# Binder mutations at the surface of a 2EXR domain-containing protein

The target is a 2EXR domain-containing protein from Pleosporineae.

Target sequence: MICDEMSTFHPFPRLPFELRAQIWEETVKPRVVRVEVAIDHLDNSYLKTSTPAPAPLHACREARNARLYQKSFTELANPNGAGQQYVWLNLNIDVISIGRIPAWYYSPVGNLIQRLKFERVYVPFTQGYNLRRFDNLKELHIVAVEGMWRWYCDWERIHWRCGHENIWMIDPDDGRTIRAVEMSKIFDADENCRRKSQREPNPYAKELIPFVPSQAEG

Starting minibinder: MSEAAKELAERLEKRMRKVEPNAKVTAREVEVDGKRYIRVDADIIENGEVVDKYIWYADASLNADELRKFIFRPVELPYDHEEKAAD

The two are predicted to dock like this:
């Protein structure tokens, strides 16, 4: 199948291939893709995603051939399993959301994950986050399941595999977010909170921002 | 309940060794605030030394079939909880 059914773009099929490929590349938007590992009744692992496949993949064969997205993470699935064996991802821009699933399950593809989102309780040591194999991590989004109060004091001592300026804390109740470094500035300015005072656990609540529209979560 | 903990540890060790060939996984029952859990400790070993450790918990009331699926639904406890040995 070719893209001629997109006739609202009358001049598009007549463009040189190189220009058509550039147009397809401009349609790619960052997404948050939920990627879960599950086990079927025969104990074979497979993948689940609640995030719809990207619209360009449905348009035509040319859009798929432009390599905007790749069938990814087959290493996490057992080939004998009946479930899904891959997820369509753009590993350079998509945020991989793994929820509360331990990050070590993703170790076989950890070096492919540049943008990660997960949901965690706070632990004061690096090993508690299981990011050993995430050698190319650039950005981390943490849903603070106990509230951000638990994180304020010592999160910077953890080896996150990415720069501290690229770590975001997410409010578990409404999904609003703040950079971890800004969260720390707020707690440092509030002397009582910095010393684990009995003040309200979320003094930053007024400083939370809406989720950035260019980052979607499926 | 130690038999269920052993089976869980053996199964998880097999899975982890696909990525970390020398991983060692153990499990034991613990009590936290009057409730029973299976604590799983996984040591990642390189050159004879532990270089990383994973700790997570399973609800001790899970039966064998539920434990087969547990690895994707662990219970998270606060890091500063108090544990007591079960049994």
């Amino acid at each position: 199948m070719i893209c001629d059914e997109m006739s609202t773009f009358h001049p598009f099929p007549r463009l040189p291939f190189e220009l058509r490929a550039q147009i397809w590349e401009e349609t790619v938007k960052p997404r948050v893709v939920r990627v879960e590992v599950a086990i079927d009744h025969l104990d074979n692992s497979y993948l689940k995603t609640s995030t719809p496949a990207p619209a360009p993949l449905h348009a035509c064969r040319e859009a798929r051939n432009a390599r905007l997205y790749q069938k990814s993470f087959t290493e996490l699935a057992n080939p004998n399993g009946a479930g899904q064996q891959y997820v369509w991802l753009n590993l350079n821009i998509d945020v991989i959301s793994i929820g509360r699933i331990p990050a070590w399950y993703y170790s076989p593809v950890g070096n492919l994950i540049q943008r990660l989102k997960f949901e965690r309780v706070y632990v004061p040591f690096t090993q508690g986050y299981n990011l050993r194999r995430f050698d190319n991590l650039k950005e981390l989004h943490i849903v603070a399941v106990e509230g951000m109060w638990r994180w304020y004091c010592d999160w910077e001592r953890i080896h996150w595999r990415c720069g501290h300026e690229n770590i975001w804390m997410i409010d578990p109740d409404d999904g609003r977010t703040i950079r971890a470094v800004e969260m720390s500035k707020i707690f440092d300015a509030d002397e009582n909170c910095r010393r684990k005072s009995q003040r309200e656990p979320n003094p930053y609540a007024k400083e939370l921002i809406p989720f950035v529209p260019s980052q979607a979560e499926g | 309940m130690s038999e269920a903990a052993k089976e869980l540890a053996e199964r998880l060790e097999k899975r982890m060794r696909k990525v970390e060939p020398n991983a060692k996984v153990t499990a034991r029952e613990v009590e936290v605030d009057g409730k029973r859990y299976i604590r799983v400790d996984a040591d990642i070993i390189e050159n004879g030394e532990v270089v990383d450790k994973y700790i997570w918990y399973a609800d001790a009331s899970l039966n064998a079939d539920e434990l087969r699926k547990f690895i994707f639904r662990p219970v998270e406890l606060p890091y500063d909880h108090e544990e007591k040995a079960a049994d």

Every structure and binding effect below is computed, not measured.

## The loop and strands facing target Arg132

The first variant changes binder Glu20 to Asp, Glu46 to Ile and Asp52 to Glu, and predicted affinity falls sharply. In the parent sequence, loop residue Glu20 forms salt bridges with target Arg132 and Arg133, while the strands place Glu46 against Arg132 and Asp52 against target Gln127. The variant has no reliable pose, but shortening one acid and removing another plausibly weakens the pairing with those arginines.

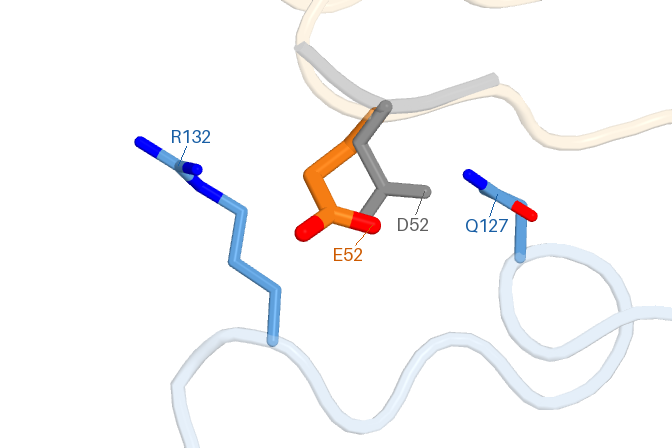
Asp52 to Glu on the parent's pose near target Gln127 and Arg132, with the old side chain gray, the new one orange and target residues blue. These views use one predicted model apiece and draw its polar contacts as dashes; the text follows the consensus of the predictions, so the two can differ.

With Lys53 to Gly, Ile55 to Leu, Trp56 to Asn and Tyr79 to Lys, predicted affinity falls. The binder shifts, and Gly53 gains a backbone hydrogen bond to target Asn130. However, Asn56 loses the tryptophan's light contact with target Trp104, Lys79 trades target Val123 and Pro124 for Glu146, and binder Glu76 loses its hydrogen bond to target Val121's backbone. Removing two aromatic rings may cost more than the new bond supplies.

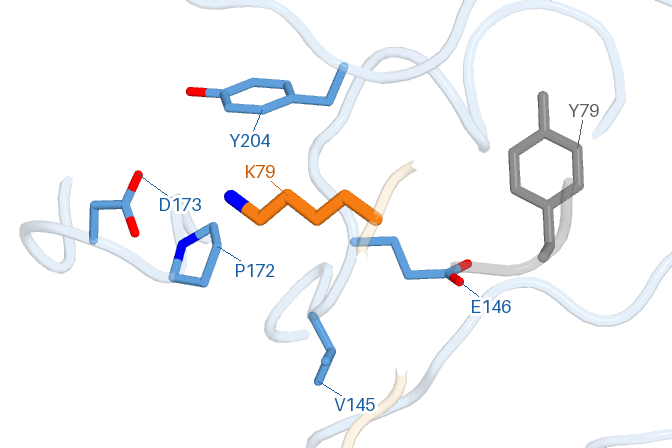
Tyr79 to Lys near target Val145 and Glu146, with the parent overlaid on the new pose.

## The helices and their neighbors

Combining Arg11 to Asp, Arg15 to Glu, Tyr54 to Arg and Asp80 to Ala makes predicted affinity fall steeply, leaving the pose uncertain. Both arginines, on the first helix, lie by target Asp43, so acids there probably repel it. The variant also removes the Tyr54 ring from target Trp104 and the acid that pairs with target Arg150.

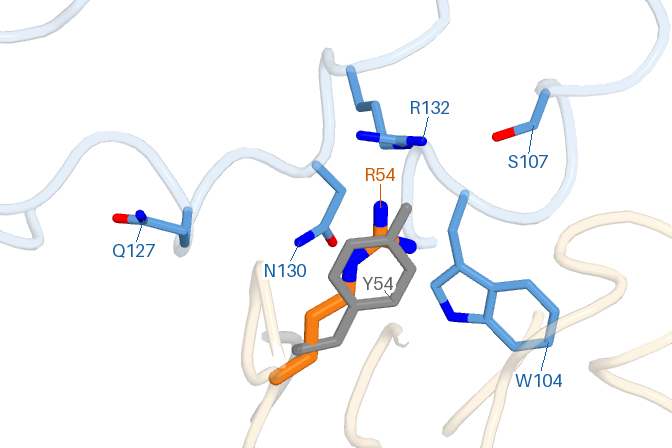
Tyr54 to Arg on the parent's pose, near target Trp104, Asn130 and Arg132.

Val51 to Ile, Pro74 to Lys and Tyr79 to Leu together bring a large fall in predicted affinity. In the parent sequence, Val51 grazes target Arg132, Pro74 rests on target Pro102, and Tyr79 covers target Val123 and Pro124 from the third helix. No dependable pose emerges. Losing proline may loosen its loop, and leucine lacks tyrosine's flat face.

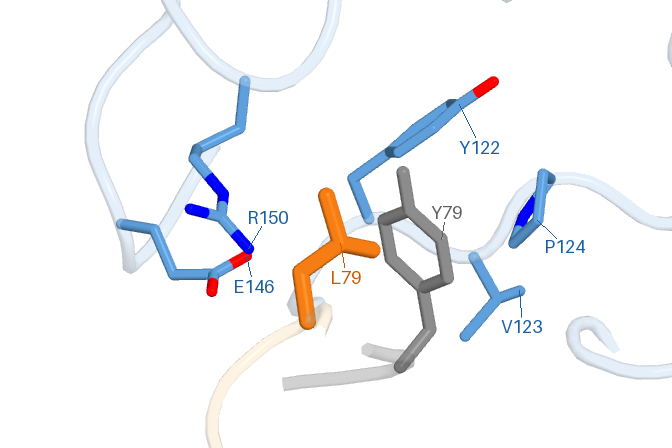
Tyr79 to Leu on the parent's pose, near target Val123 and Pro124.

Next come Glu46 to Lys, Asp52 to His and Asp80 to Glu, and predicted affinity falls heavily. The binder cannot be placed with confidence. Lys46 would put a positive charge where glutamate paired with target Arg132, a likely liability, though the altered side chains facing target Gln127 and Arg150 could also contribute.

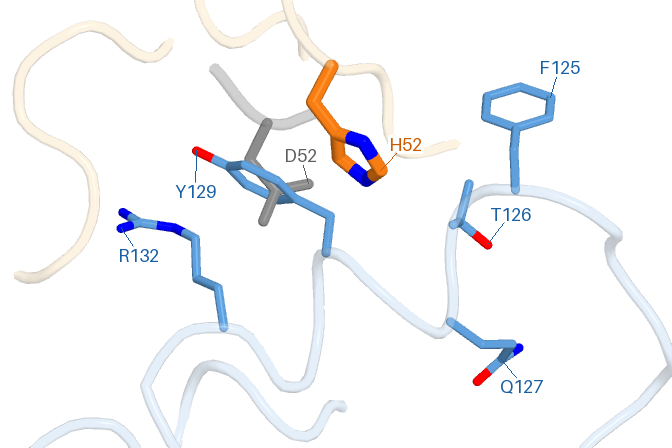
Asp52 to His, with target Phe125, Gln127 and Arg132.

A variant carrying Val32 to Ile, Ile44 to Val, Pro74 to Leu and Glu76 to Asp shows a steep fall in predicted affinity, with no settled pose. The first two positions contribute little direct contact, which casts suspicion on the loop. Leucine replaces the rigid ring against target Pro102, and aspartate may be too short to reach target Val121's backbone.

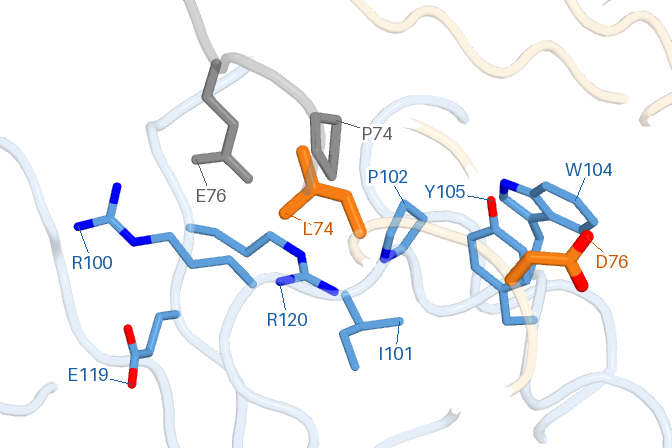
Glu76 to Asp and Pro74 to Leu on the parent's pose, near target Arg100, Pro102 and Arg120.

For Arg15 to Lys, Ile44 to His, Arg68 to Ile and Tyr79 to Val, predicted affinity falls a long way and the pose is unresolved. Lysine keeps the charge facing target Asp43 but lacks arginine's broad hydrogen-bonding tip. Ile68 removes another positive charge nearby, and Val79 offers target Pro124 much less surface. Any of these could matter.

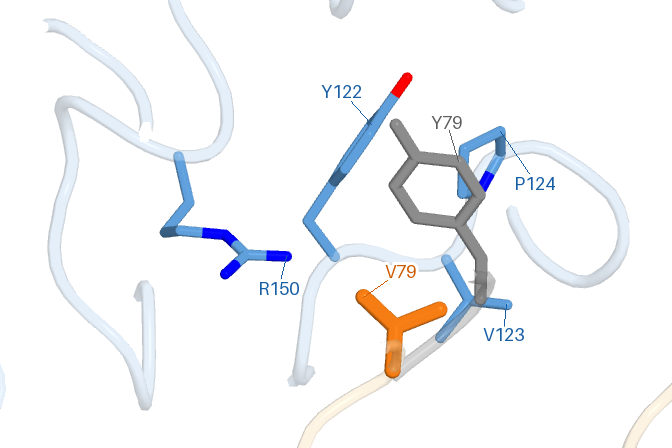
Tyr79 to Val, with target Tyr122, Val123, Pro124 and Arg150.

With Lys53 to Ile, Phe72 to Gln and Ala86 to Leu, predicted affinity rises, and this variant becomes the parent sequence. On the second helix, Phe72 lay against target Val37, Ala38, Ile39, Ile101 and Tyr105. Gln72 touches only the first two but hydrogen-bonds to Val37's backbone, as phenylalanine's side chain cannot. Ile53 gains a backbone hydrogen bond to target Asn130, while Leu86 makes no lasting contact.

Elsewhere, binder Lys18 and Glu46 gain salt bridges to target Asp43 and Arg133 respectively, though some packing is lost. The added polar contacts may explain the gain, but no single mutation can be credited.

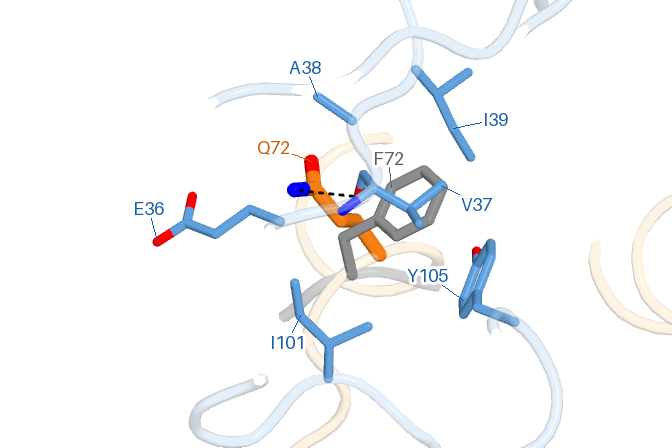
Phe72 to Gln, with target Val37, Ala38, Ile39, Ile101 and Tyr105.

## Around target Asp43, Trp104 and Val121

Lys18 to Phe, Glu46 to Met, Asp52 to Asn and Ile55 to Val make predicted affinity fall sharply. Phe18 and Met46 lose the salt bridges to target Asp43, Arg132 and Arg133 and find no stable replacements. Asn52 gives up a hydrogen bond to target Asn130 and only brushes target Phe125, which Val55 still contacts as isoleucine did. The lost charge pairs are a likely cause.

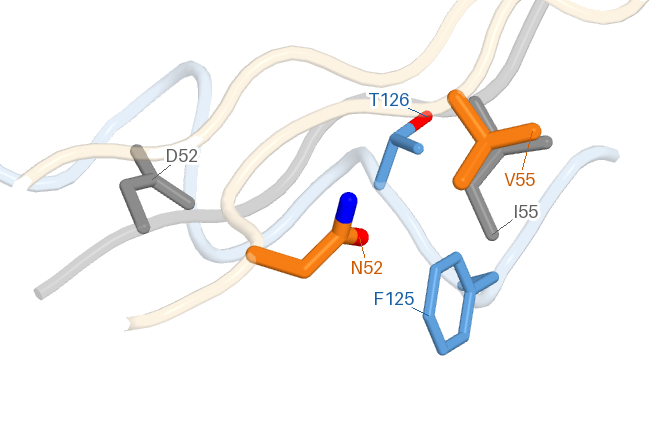
Asp52 to Asn and Ile55 to Val near target Phe125 and Thr126, with the parent overlaid on the new pose.

When Lys18 to Arg joins Ile71 to Ala and Glu76 to Leu, predicted affinity falls greatly. Arginine could still pair with target Asp43, and Ile71 bonds to target Tyr105 through its backbone, which alanine retains. Leu76 removes an acid beside target Val121. Without a trustworthy pose, these contacts leave the loss unexplained.

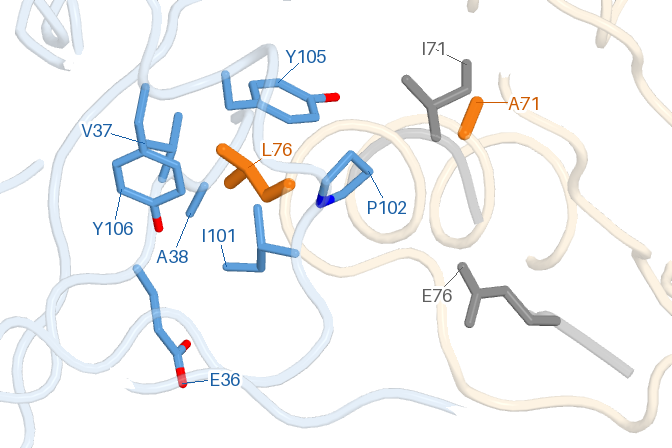
Glu76 to Leu and Ile71 to Ala on the parent's pose, near target Ile101, Pro102 and Tyr105.

Met16 to Lys, Lys18 to His and Leu77 to Ile yield another large fall in predicted affinity, and no convincing pose. Met16 lies against target Trp104, where a charged side chain may fit poorly. Histidine, mostly neutral, is probably a weaker partner than lysine for target Asp43. Leu77 only skims target Val121.

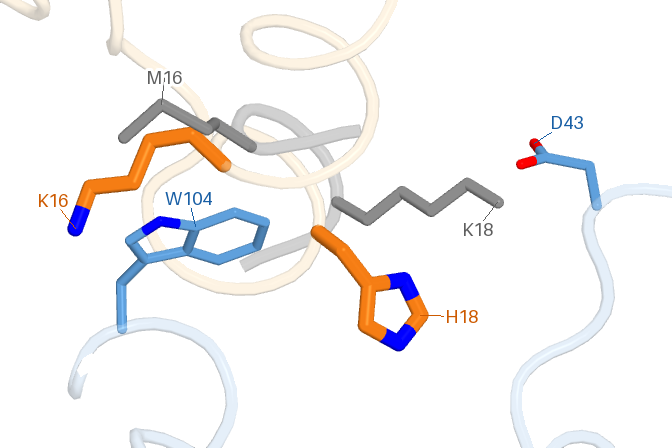
Met16 to Lys and Lys18 to His on the parent's pose, with target Trp104 and Asp43.

After Gln72 to Ile, Glu76 to Lys and Pro78 to Leu, predicted affinity falls far below that of the parent sequence. Isoleucine cannot make glutamine's hydrogen bond to target Val37. The other mutations reverse a charge beside target Val121 and remove a proline against target Glu146, possibly reshaping the loop, although the pose is too uncertain to tell.

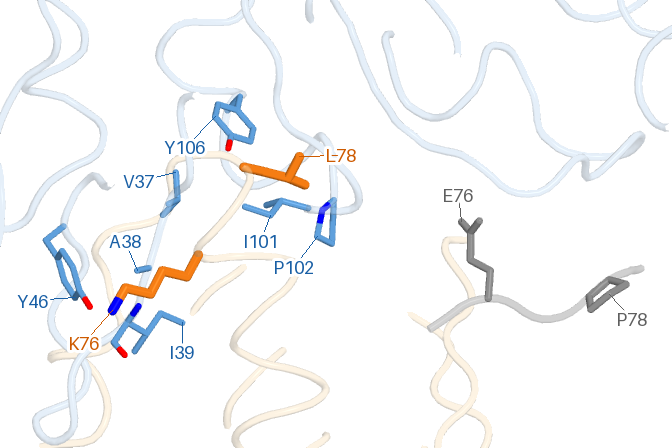
Pro78 to Leu and Glu76 to Lys on the parent's pose, with target Val37, Ile101 and Pro102.

The combination of Glu20 to Arg, Ile53 to Val, Tyr54 to Phe and Leu77 to Ala makes predicted affinity fall steeply. No firm pose is found, but Arg20 would probably repel target Arg132 and Arg133. Phe54 also lacks the hydroxyl needed for tyrosine's hydrogen bond to target Trp104's backbone.

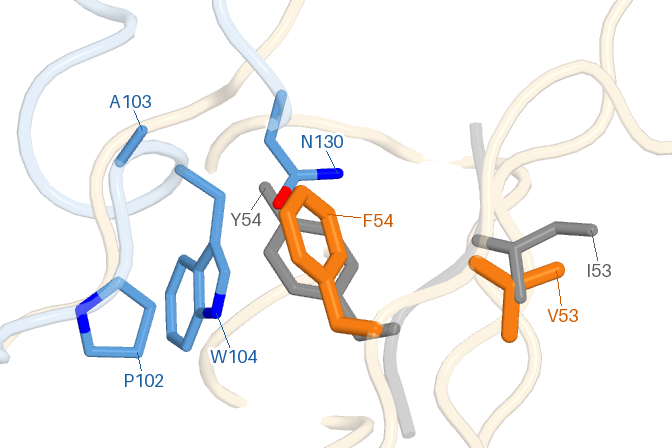
Tyr54 to Phe and Ile53 to Val on the parent's pose, near target Trp104 and Asn130.

With Arg15 to Lys, Met16 to Leu, Glu46 to Lys and Val75 to Ile, the fall in predicted affinity is large and the pose unreliable. In the parent sequence, Arg15 touches target Ile39, Trp104 and Tyr105 while binding both the side chain and backbone of target Asp43. Lysine may not manage all that, and Lys46 again points like charge at target Arg132.

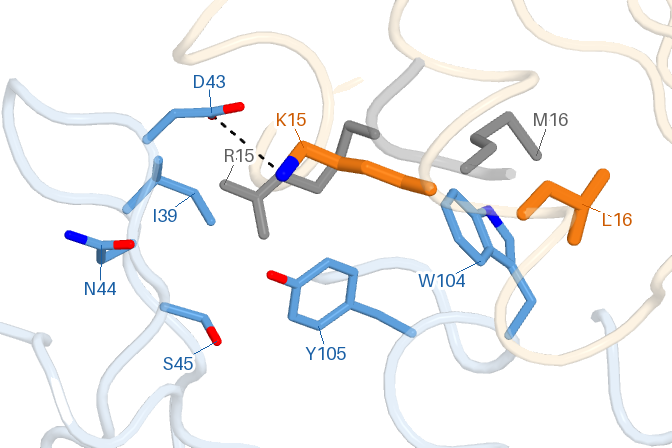
Arg15 to Lys and Met16 to Leu, with target Ile39, Asp43, Trp104 and Tyr105.

## The strands and tail near target Asn130 and Pro124

Given Glu46 to Arg, Val51 to Leu, Glu76 to Lys and Leu77 to Asn, predicted affinity falls drastically. Glu46 and Val51 both meet target Arg132 in the parent sequence, while the other two sit by target Val121. The variant has no clear pose, and turning two acids into bases probably suits this arginine-rich surface poorly.

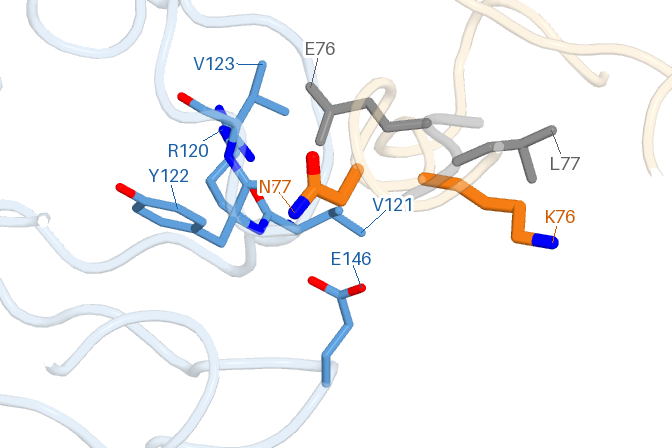
Glu76 to Lys and Leu77 to Asn on the parent's pose, near target Arg120 and Val121.

For Ile53 to Gly, Ile55 to Leu, His81 to Ile and Glu82 to Gln, predicted affinity rises, and the mutations are kept. Gly53 preserves the backbone bond to target Asn130, Leu55 eases off target Phe125, Ile81 makes no steady contact, and Gln82 brushes target Val121 through Pro124.

These local changes explain little, so the gain may be indirect. Binder Arg73 now hydrogen-bonds to target Val37's backbone, and Gln72 moves from target Ala38 to Ile39, replacing Ile71 as backbone partner to target Tyr105. Gly53 and Leu55 also appear in the second variant, hinting that its aromatic losses were responsible there, though the backgrounds differ.

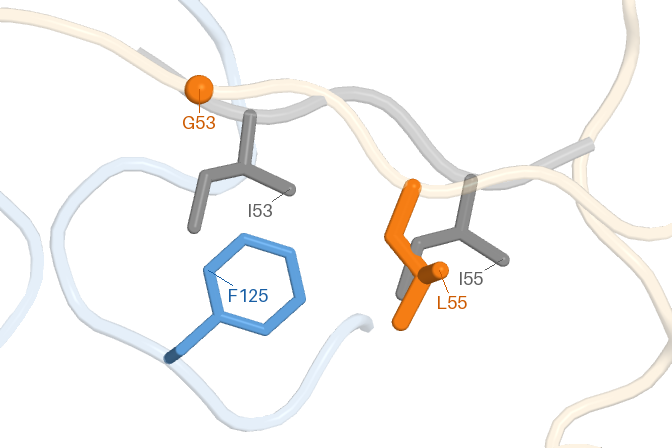
Ile53 to Gly and Ile55 to Leu, with target Phe125.

## What the target wants

That variant is the best overall, with a confidently modelled interface and predicted affinity far above the start.

Final sequence: MSEAAKELAERLEKRMRKVEPNAKVTAREVEVDGKRYIRVDADIIENGEVVDGYLWYADASLNADELRKFIQRPVELPYDIQEKALD

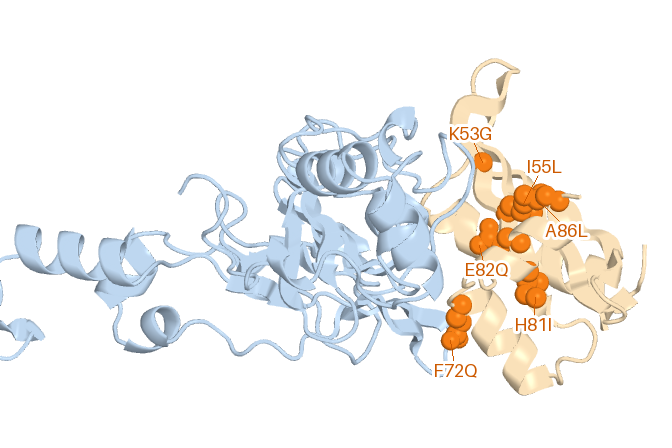
The final complex, with the target pale blue, the binder pale orange and side chains that differ from the start as orange spheres.

The predictions favor matched charges. Binder Arg15 and Lys18 meet target Asp43, and binder Arg73 meets target Glu36. Acids at binder positions 20 and 46 face target Arg132 and Arg133, while those at 76 and 80 face target Arg100 and Arg150.

They also favor hydrophobic cover for target Trp104, from binder Met16, Val19, Tyr54 and Trp56, and an aromatic at binder position 79 against target Tyr122 and Pro124. Binder Asp52 and the Gly53 backbone hydrogen-bond to target Asn130, and polar Gln72 is accommodated beside target Ile39 and Tyr105.

Avoid reversing or neutralizing the paired charges, stripping those aromatic rings, or replacing binder Pro74 and Pro78. Because every variant combines mutations, these are patterns in the predictions, and no position's effect has been isolated.